# Side-chain substitutions in a minibinder against a bacterial NUDIX hydrolase

An arginine near the N terminus of the target, a bacterial NUDIX hydrolase, offers a binder three things at once: a positive charge, a long side chain to pack against and a backbone available for hydrogen bonding. The wider site mixes further basic residues with prolines, leucines and tyrosines.

Target sequence: MKREYPDHPLVGVGAVIVKDGAVLLVQRAHDPGRGKWAMPGGRLRLGETLAQAARREAHEETGVEIEPGEALSVTDLIQRDDAGRIRYHYVLVDLLARYVGGEPRAGSDALDVRWVDARDLDAYPMPDRTRRVLEMGLARAAEE

Starting minibinder, 87 residues: MRRRRRRGAADRELAEEILEYIERVRSGEADVNELYDFILRAGGRTDVNEKLEVIFEFDDDDDLTPEELRNEYVAVLEDVVRERLAQ

Every structure here is predicted, and every binding outcome is inferred from those models rather than measured.

The binder meets the target with its second and third helices and the long loop between them. Each candidate is made from, and compared with, the parent sequence, meaning the best design so far.

## F56Y

F56Y is likely a wash. In the binder's loop, F56 rests on target P32 and makes a backbone hydrogen bond to target R28. Tyrosine keeps the proline contact but trades the bond for packing on target R3, while binder E53 loses its polar contacts. The changes may offset one another, and phenylalanine stays.

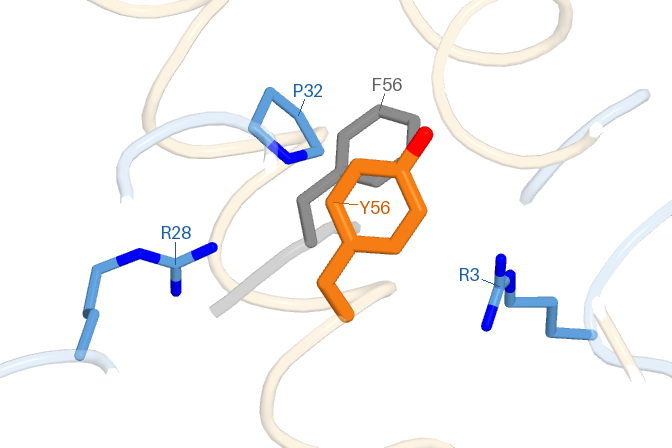
F56Y, with the old side chain in gray, the new one in orange and target R3, R28 and P32 in blue. Dashes in these pictures mark polar contacts in a single prediction; some don't hold up in repeat predictions, and the text doesn't count them.

## F58L

For F58L, the predicted call is no difference. Loop residue F58 lies against target G14, G41 and L92, whereas leucine settles on target G12, G41 and G42. In this pose, the glycine-rich surface seems to accept either hydrophobic shape. The substitution is not kept.

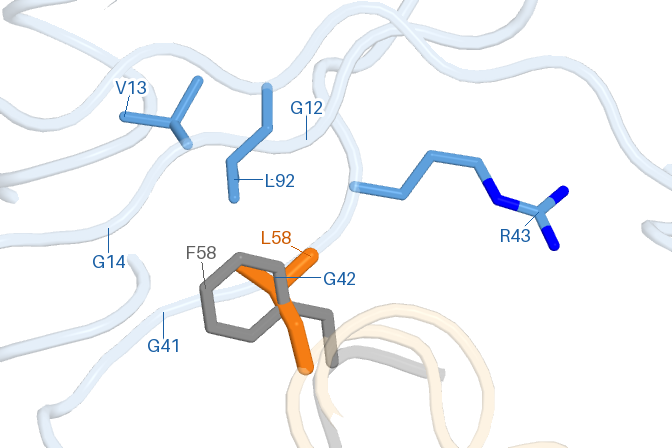
F58L among target G12, G14, G41, G42 and L92.

## E53Q

With E53Q, predicted affinity for the target is maintained. Glutamine preserves this loop position's packing on target P127 and hydrogen bond to target T130, but gives up the salt bridge to target R129. The charge therefore appears dispensable here. The parent sequence stands.

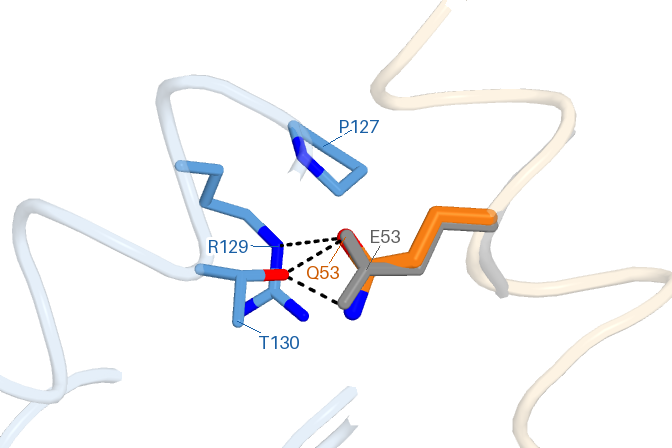
E53Q beside target P127, R129 and T130.

## E57I

Modelling E57I suggests better binding to the target. The loop glutamate packs against target R28 without forming a salt bridge. Isoleucine keeps that packing and adds a backbone hydrogen bond to the same arginine.

Binder G44 and I55 also gain backbone bonds, to target D128 and R3 respectively, although binder E53 loses its salt bridge. A β-branched residue may favor a loop shape that presents the backbone well. E57I is carried forward.

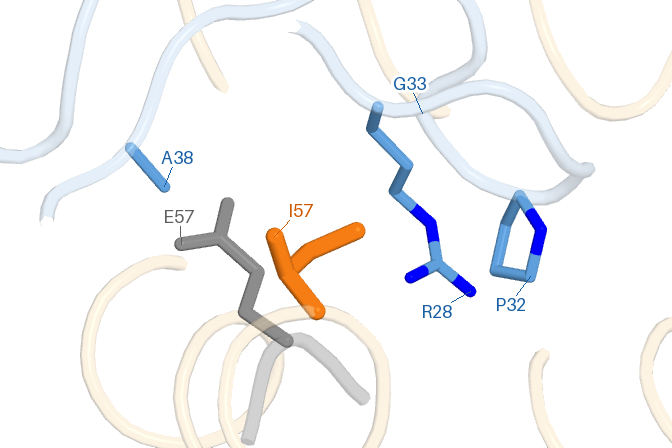
E57I with target R28, P32, G33 and A38.

## L69M

The modelled grip of the L69M variant neither tightens nor loosens. On binder helix 3, L69 only grazes target R3, D31 and P32. The longer methionine reaches far enough to pack on that arginine, apparently for little net return, so leucine remains.

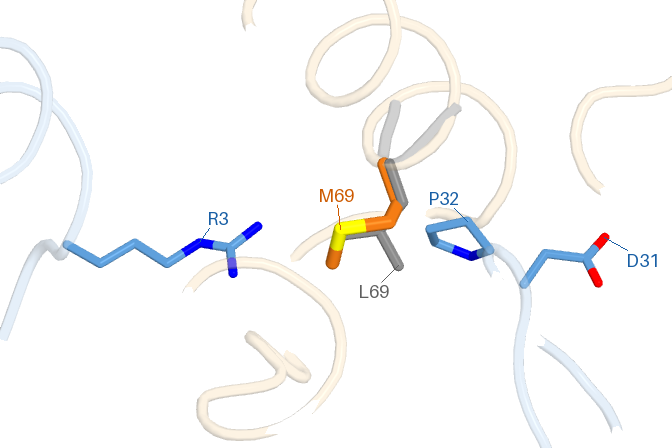
L69M near target R3, D31 and P32.

## E50Y

E50Y is likely an even trade. The loop glutamate leans on target R129, and tyrosine extends that contact to target L92. Binder G44 and E83 lose hydrogen bonds to target D128 and Q79, which may cancel the extra packing. The candidate is set aside.

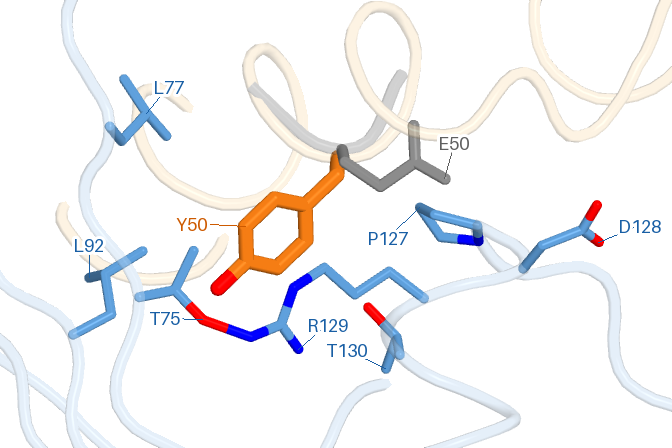
E50Y with target L92, D128 and R129.

## L69V

The computed call on L69V is no difference. Like leucine, valine merely brushes target R3, D31 and P32. With longer and shorter side chains both tolerated, this helix position looks peripheral, and it is left as leucine.

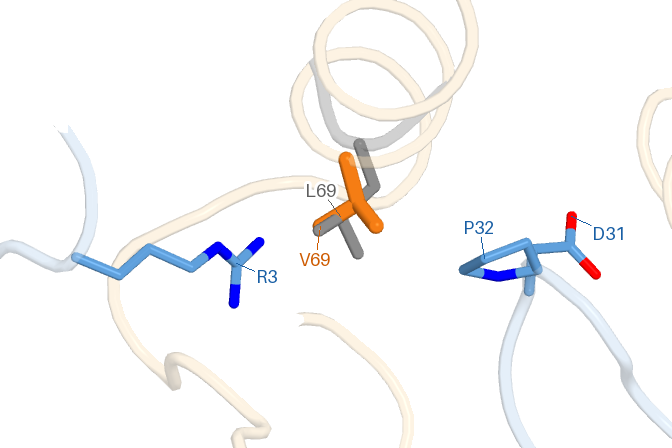
L69V facing target R3, D31 and P32.

## N49K

With N49K, expected affinity for the target worsens. Both asparagine and lysine pack from the loop onto target P127. However, binder G44 loses its bond to target D128, and binder R41, now touching target P125, comes close to target K36. Repulsion between those positive charges may contribute. Asparagine is retained.

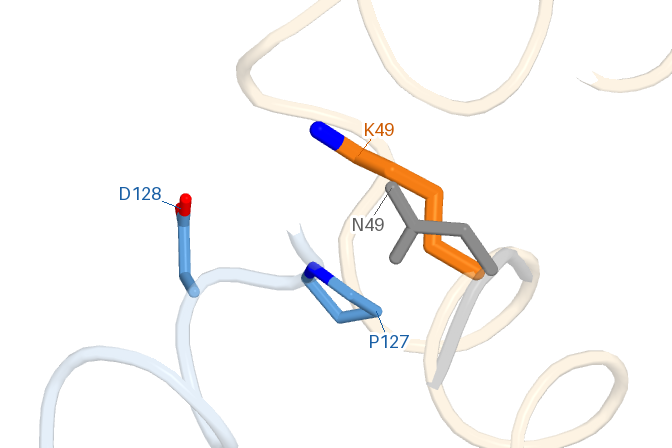
N49K next to target P127 and D128.

## V76Y

The model of V76Y suggests better binding. On helix 3, valine contacts target R87 and Y88, while tyrosine spans target Q79 and Y88, and the binder's pose shifts. Binder E50 gains a salt bridge to target R132, and binder K51 and E53 bond to the target backbone at I78 and D128.

Some loop contacts lapse, including that of binder V54 with target Y90, so the benefit may reflect a general reseating as well as the larger ring. The parent sequence becomes E57I/V76Y.

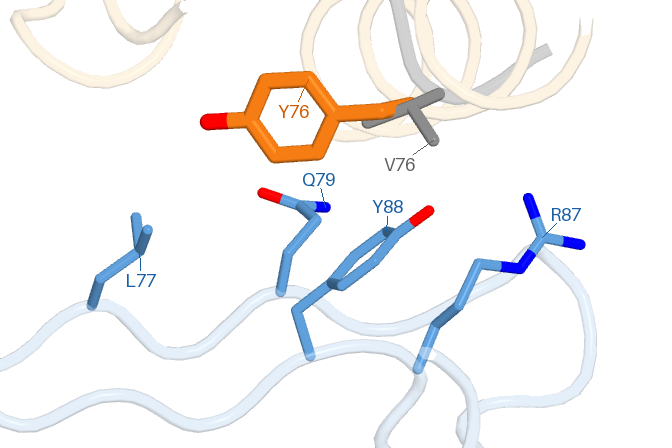
V76Y against target L77, Q79, R87 and Y88.

## F56Q

The predicted grip of the F56Q variant tightens. In the current pose, binder F56 sits against target L92, whereas glutamine only skims target R28 and L92. Nearby, binder D59 gains a salt bridge to target R3.

Lost packing does not itself explain a gain, but removing the ring may let the acidic stretch of the loop settle more favorably. F56Q joins the parent sequence.

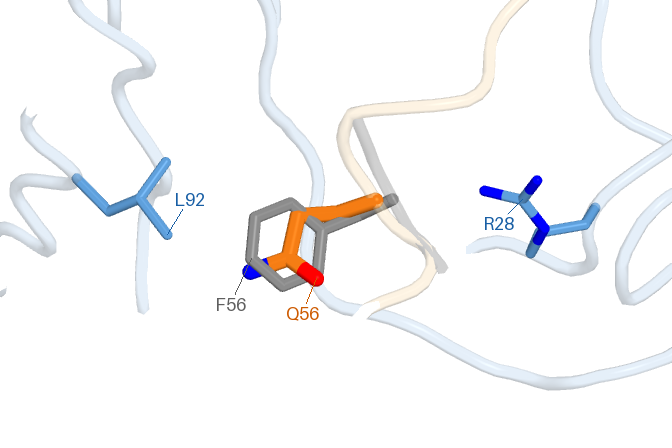
F56Q near target R28 and L92.

## Y36G

Y36G is likely a setback. Tyrosine on helix 2 covers target G33 and K36, where glycine holds no lasting contact. Binder N33 also loses its hydrogen bonds to target D31 and G33, though it finds one to target K36. Glycine removes packing surface and may weaken the helix, so tyrosine stays.

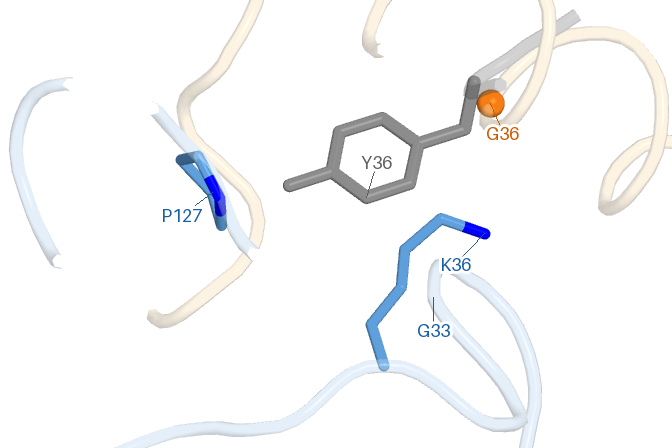
Y36G with target G33, K36 and P127.

## E53D

For E53D, the predicted call is worse. Aspartate still touches target P127 but lacks glutamate's hydrogen bond to the backbone of target D128. Since glutamine is tolerated in the earlier pose, reach seems to matter more than charge at this loop position. Glutamate is kept.

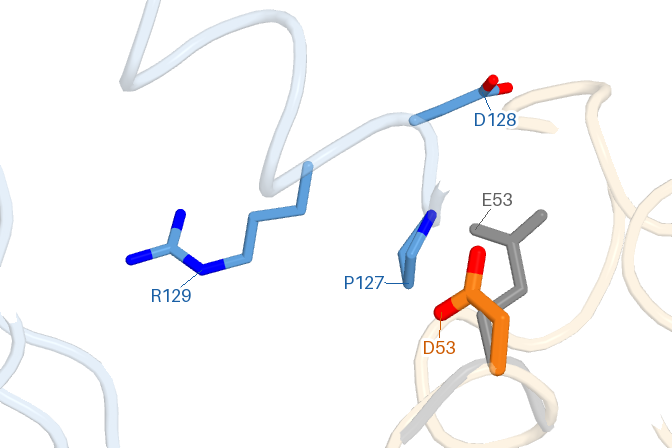
E53D beside target P127, D128 and R129.

## D61S

With D61S, computed affinity is maintained. Serine forfeits this loop residue's salt bridge to target R43 and scarcely meets target R3. Binder D59 and D62 also pair with target R43 in the parent sequence, which may make D61 redundant. The substitution is not adopted.

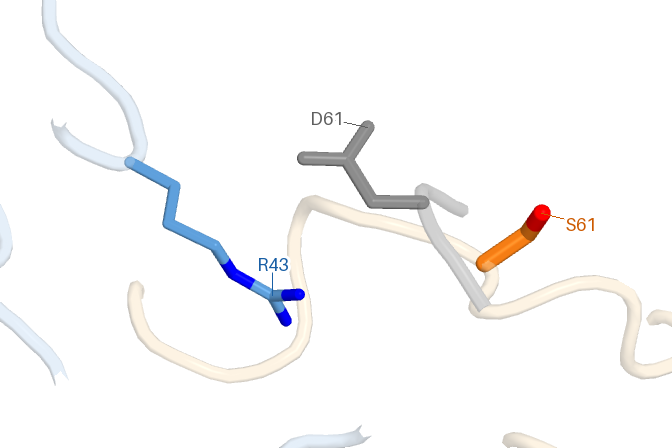
D61S near target R43.

## F58E

Modelling F58E suggests far poorer binding. Binder F58 now nestles against target R3, P32 and Y88, with a backbone hydrogen bond to target R28. Glutamate makes only glancing contacts with target R28, H30, G42 and R43, and binder I57 leaves target L77 and Y88. Even among arginines, an acid apparently cannot replace the ring's packing. Phenylalanine remains.

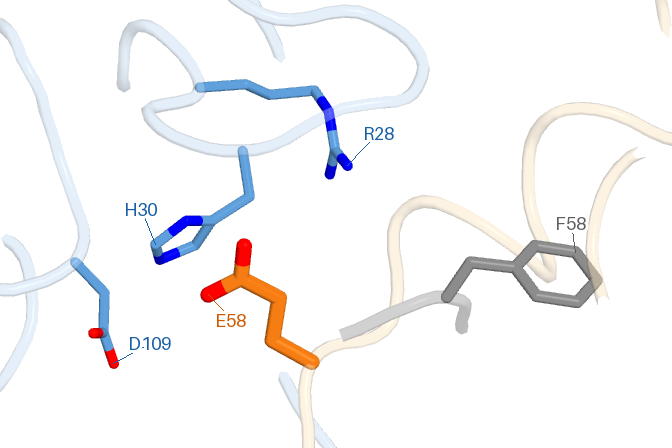
F58E with target R28, H30 and D109, the old binder laid onto the new pose.

## Y76L

The modelled grip of the Y76L variant loosens. From helix 3, leucine reaches target Q79 and Y88 just as tyrosine does. Yet binder E50 loses its salt bridges to target R129 and R132, and binder K51 its bond to target I78. Tyrosine may support a seating that the smaller valine and leucine cannot, and it is retained.

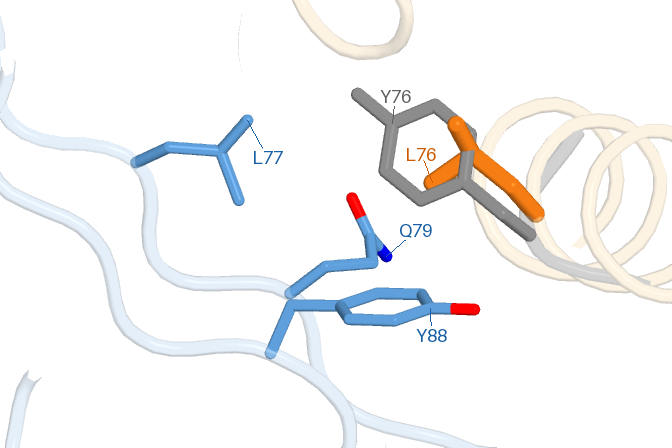
Y76L against target L77, Q79 and Y88.

## E72F

E72F is likely a large setback. This helix 3 glutamate forms a salt bridge with target R3 and packs against target E4 and Y88. Phenylalanine touches target R3 and Y88 but offers no charge, and the pose shifts, breaking contacts made by binder E50, K51 and E53. The salt bridge plausibly positions the helix, outweighing any repulsion from target E4. Glutamate stays.

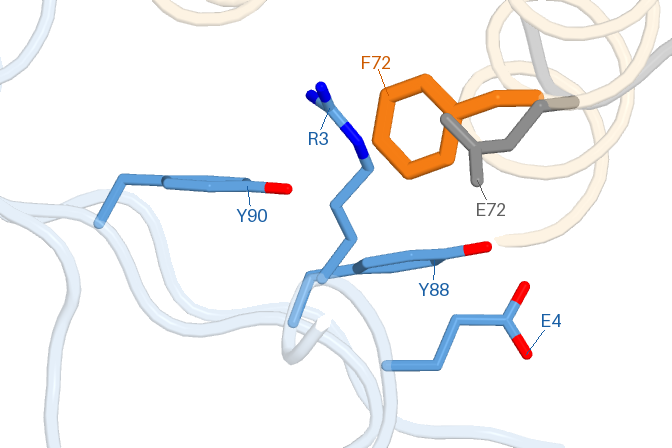
E72F among target R3, E4, Y88 and Y90.

## F58Y

The computed call on F58Y is far worse. Tyrosine adds only a hydroxyl, yet loses phenylalanine's contacts with target R3, R28, P32 and Y88 and finds no stable replacement. Binder I57 also slips off target Y88. Together with the glutamate result and the earlier tolerance of leucine, this suggests that the position needs a nonpolar side chain. The candidate is dropped.

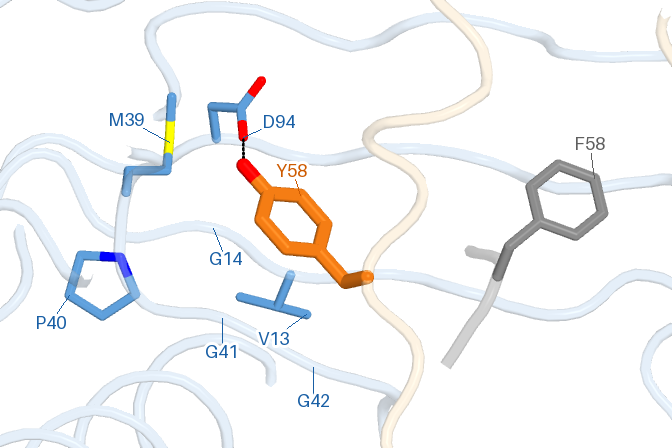
F58Y with target G14, M39, G41 and D94, the old binder overlaid on the new pose.

## V54I

With V54I, predicted affinity worsens sharply. The loop valine contacts target L77, and isoleucine adds target Y90 and R129. Meanwhile, binder E50 loses its salt bridge to that arginine, and binder N33 its packing on target G33. The extra carbon may displace the loop, but the contacts do not explain so large a loss. Valine is kept.

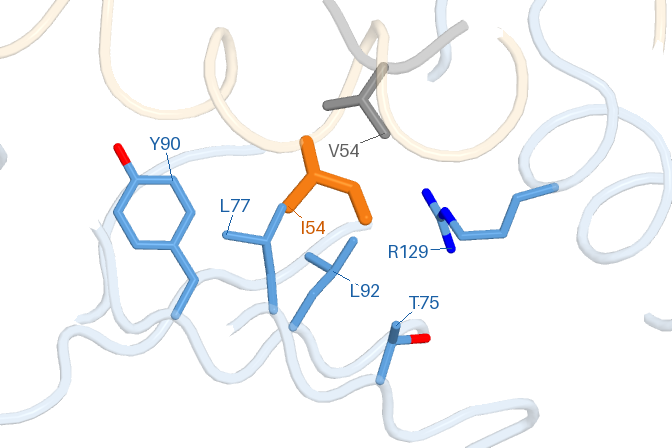
V54I with target L77, Y90 and R129, the old binder superposed on the new pose.

## The final design: F56Q/E57I/V76Y

The best design overall carries F56Q/E57I/V76Y. It is predicted to bind far better than the starting design, and its interface is modelled with confidence.

Final sequence: MRRRRRRGAADRELAEEILEYIERVRSGEADVNELYDFILRAGGRTDVNEKLEVIQIFDDDDDLTPEELRNEYVAYLEDVVRERLAQ

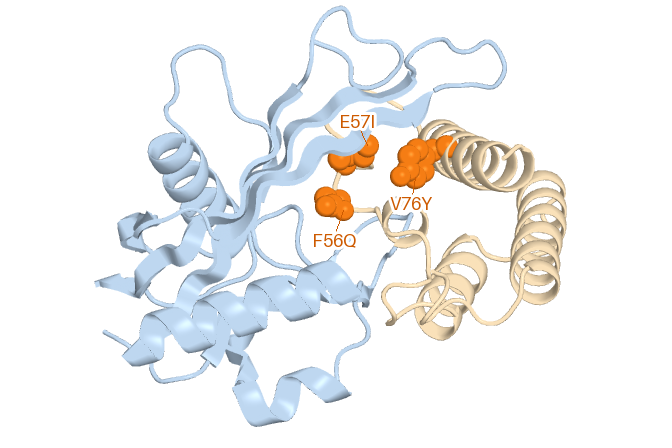
The final complex, with the target in pale blue, the binder in pale orange and the F56Q/E57I/V76Y side chains as orange spheres.

## What this target wants from a binder

The predictions favor a loop with a closely fitted nonpolar center. Binder V54 rests on target L77, binder I57 on target L77, Y88 and Y90, and binder F58 on target R3, P32 and Y88. Between them, position 56 does better as glutamine than as phenylalanine in the final pose.

Acidic side chains around this center meet the target's arginines. Binder E72 pairs with target R3, binder D59 and D62 with target R3 and R43, and binder E50 with target R129 and R132. Not every charge appears necessary: binder position 61 tolerates serine, and position 53 seems chiefly to need a long hydrogen-bonding side chain.

On the helices, the models favor tyrosine at binder position 36, against target G33 and K36, and at position 76, against target Q79 and Y88. They disfavor shrinking either tyrosine, adding polarity at binder position 58, enlarging 54, shortening 53, placing lysine at 49 or exchanging the acid at 72 for phenylalanine. In the loop's center, even one added hydroxyl or methyl group can carry a large predicted cost.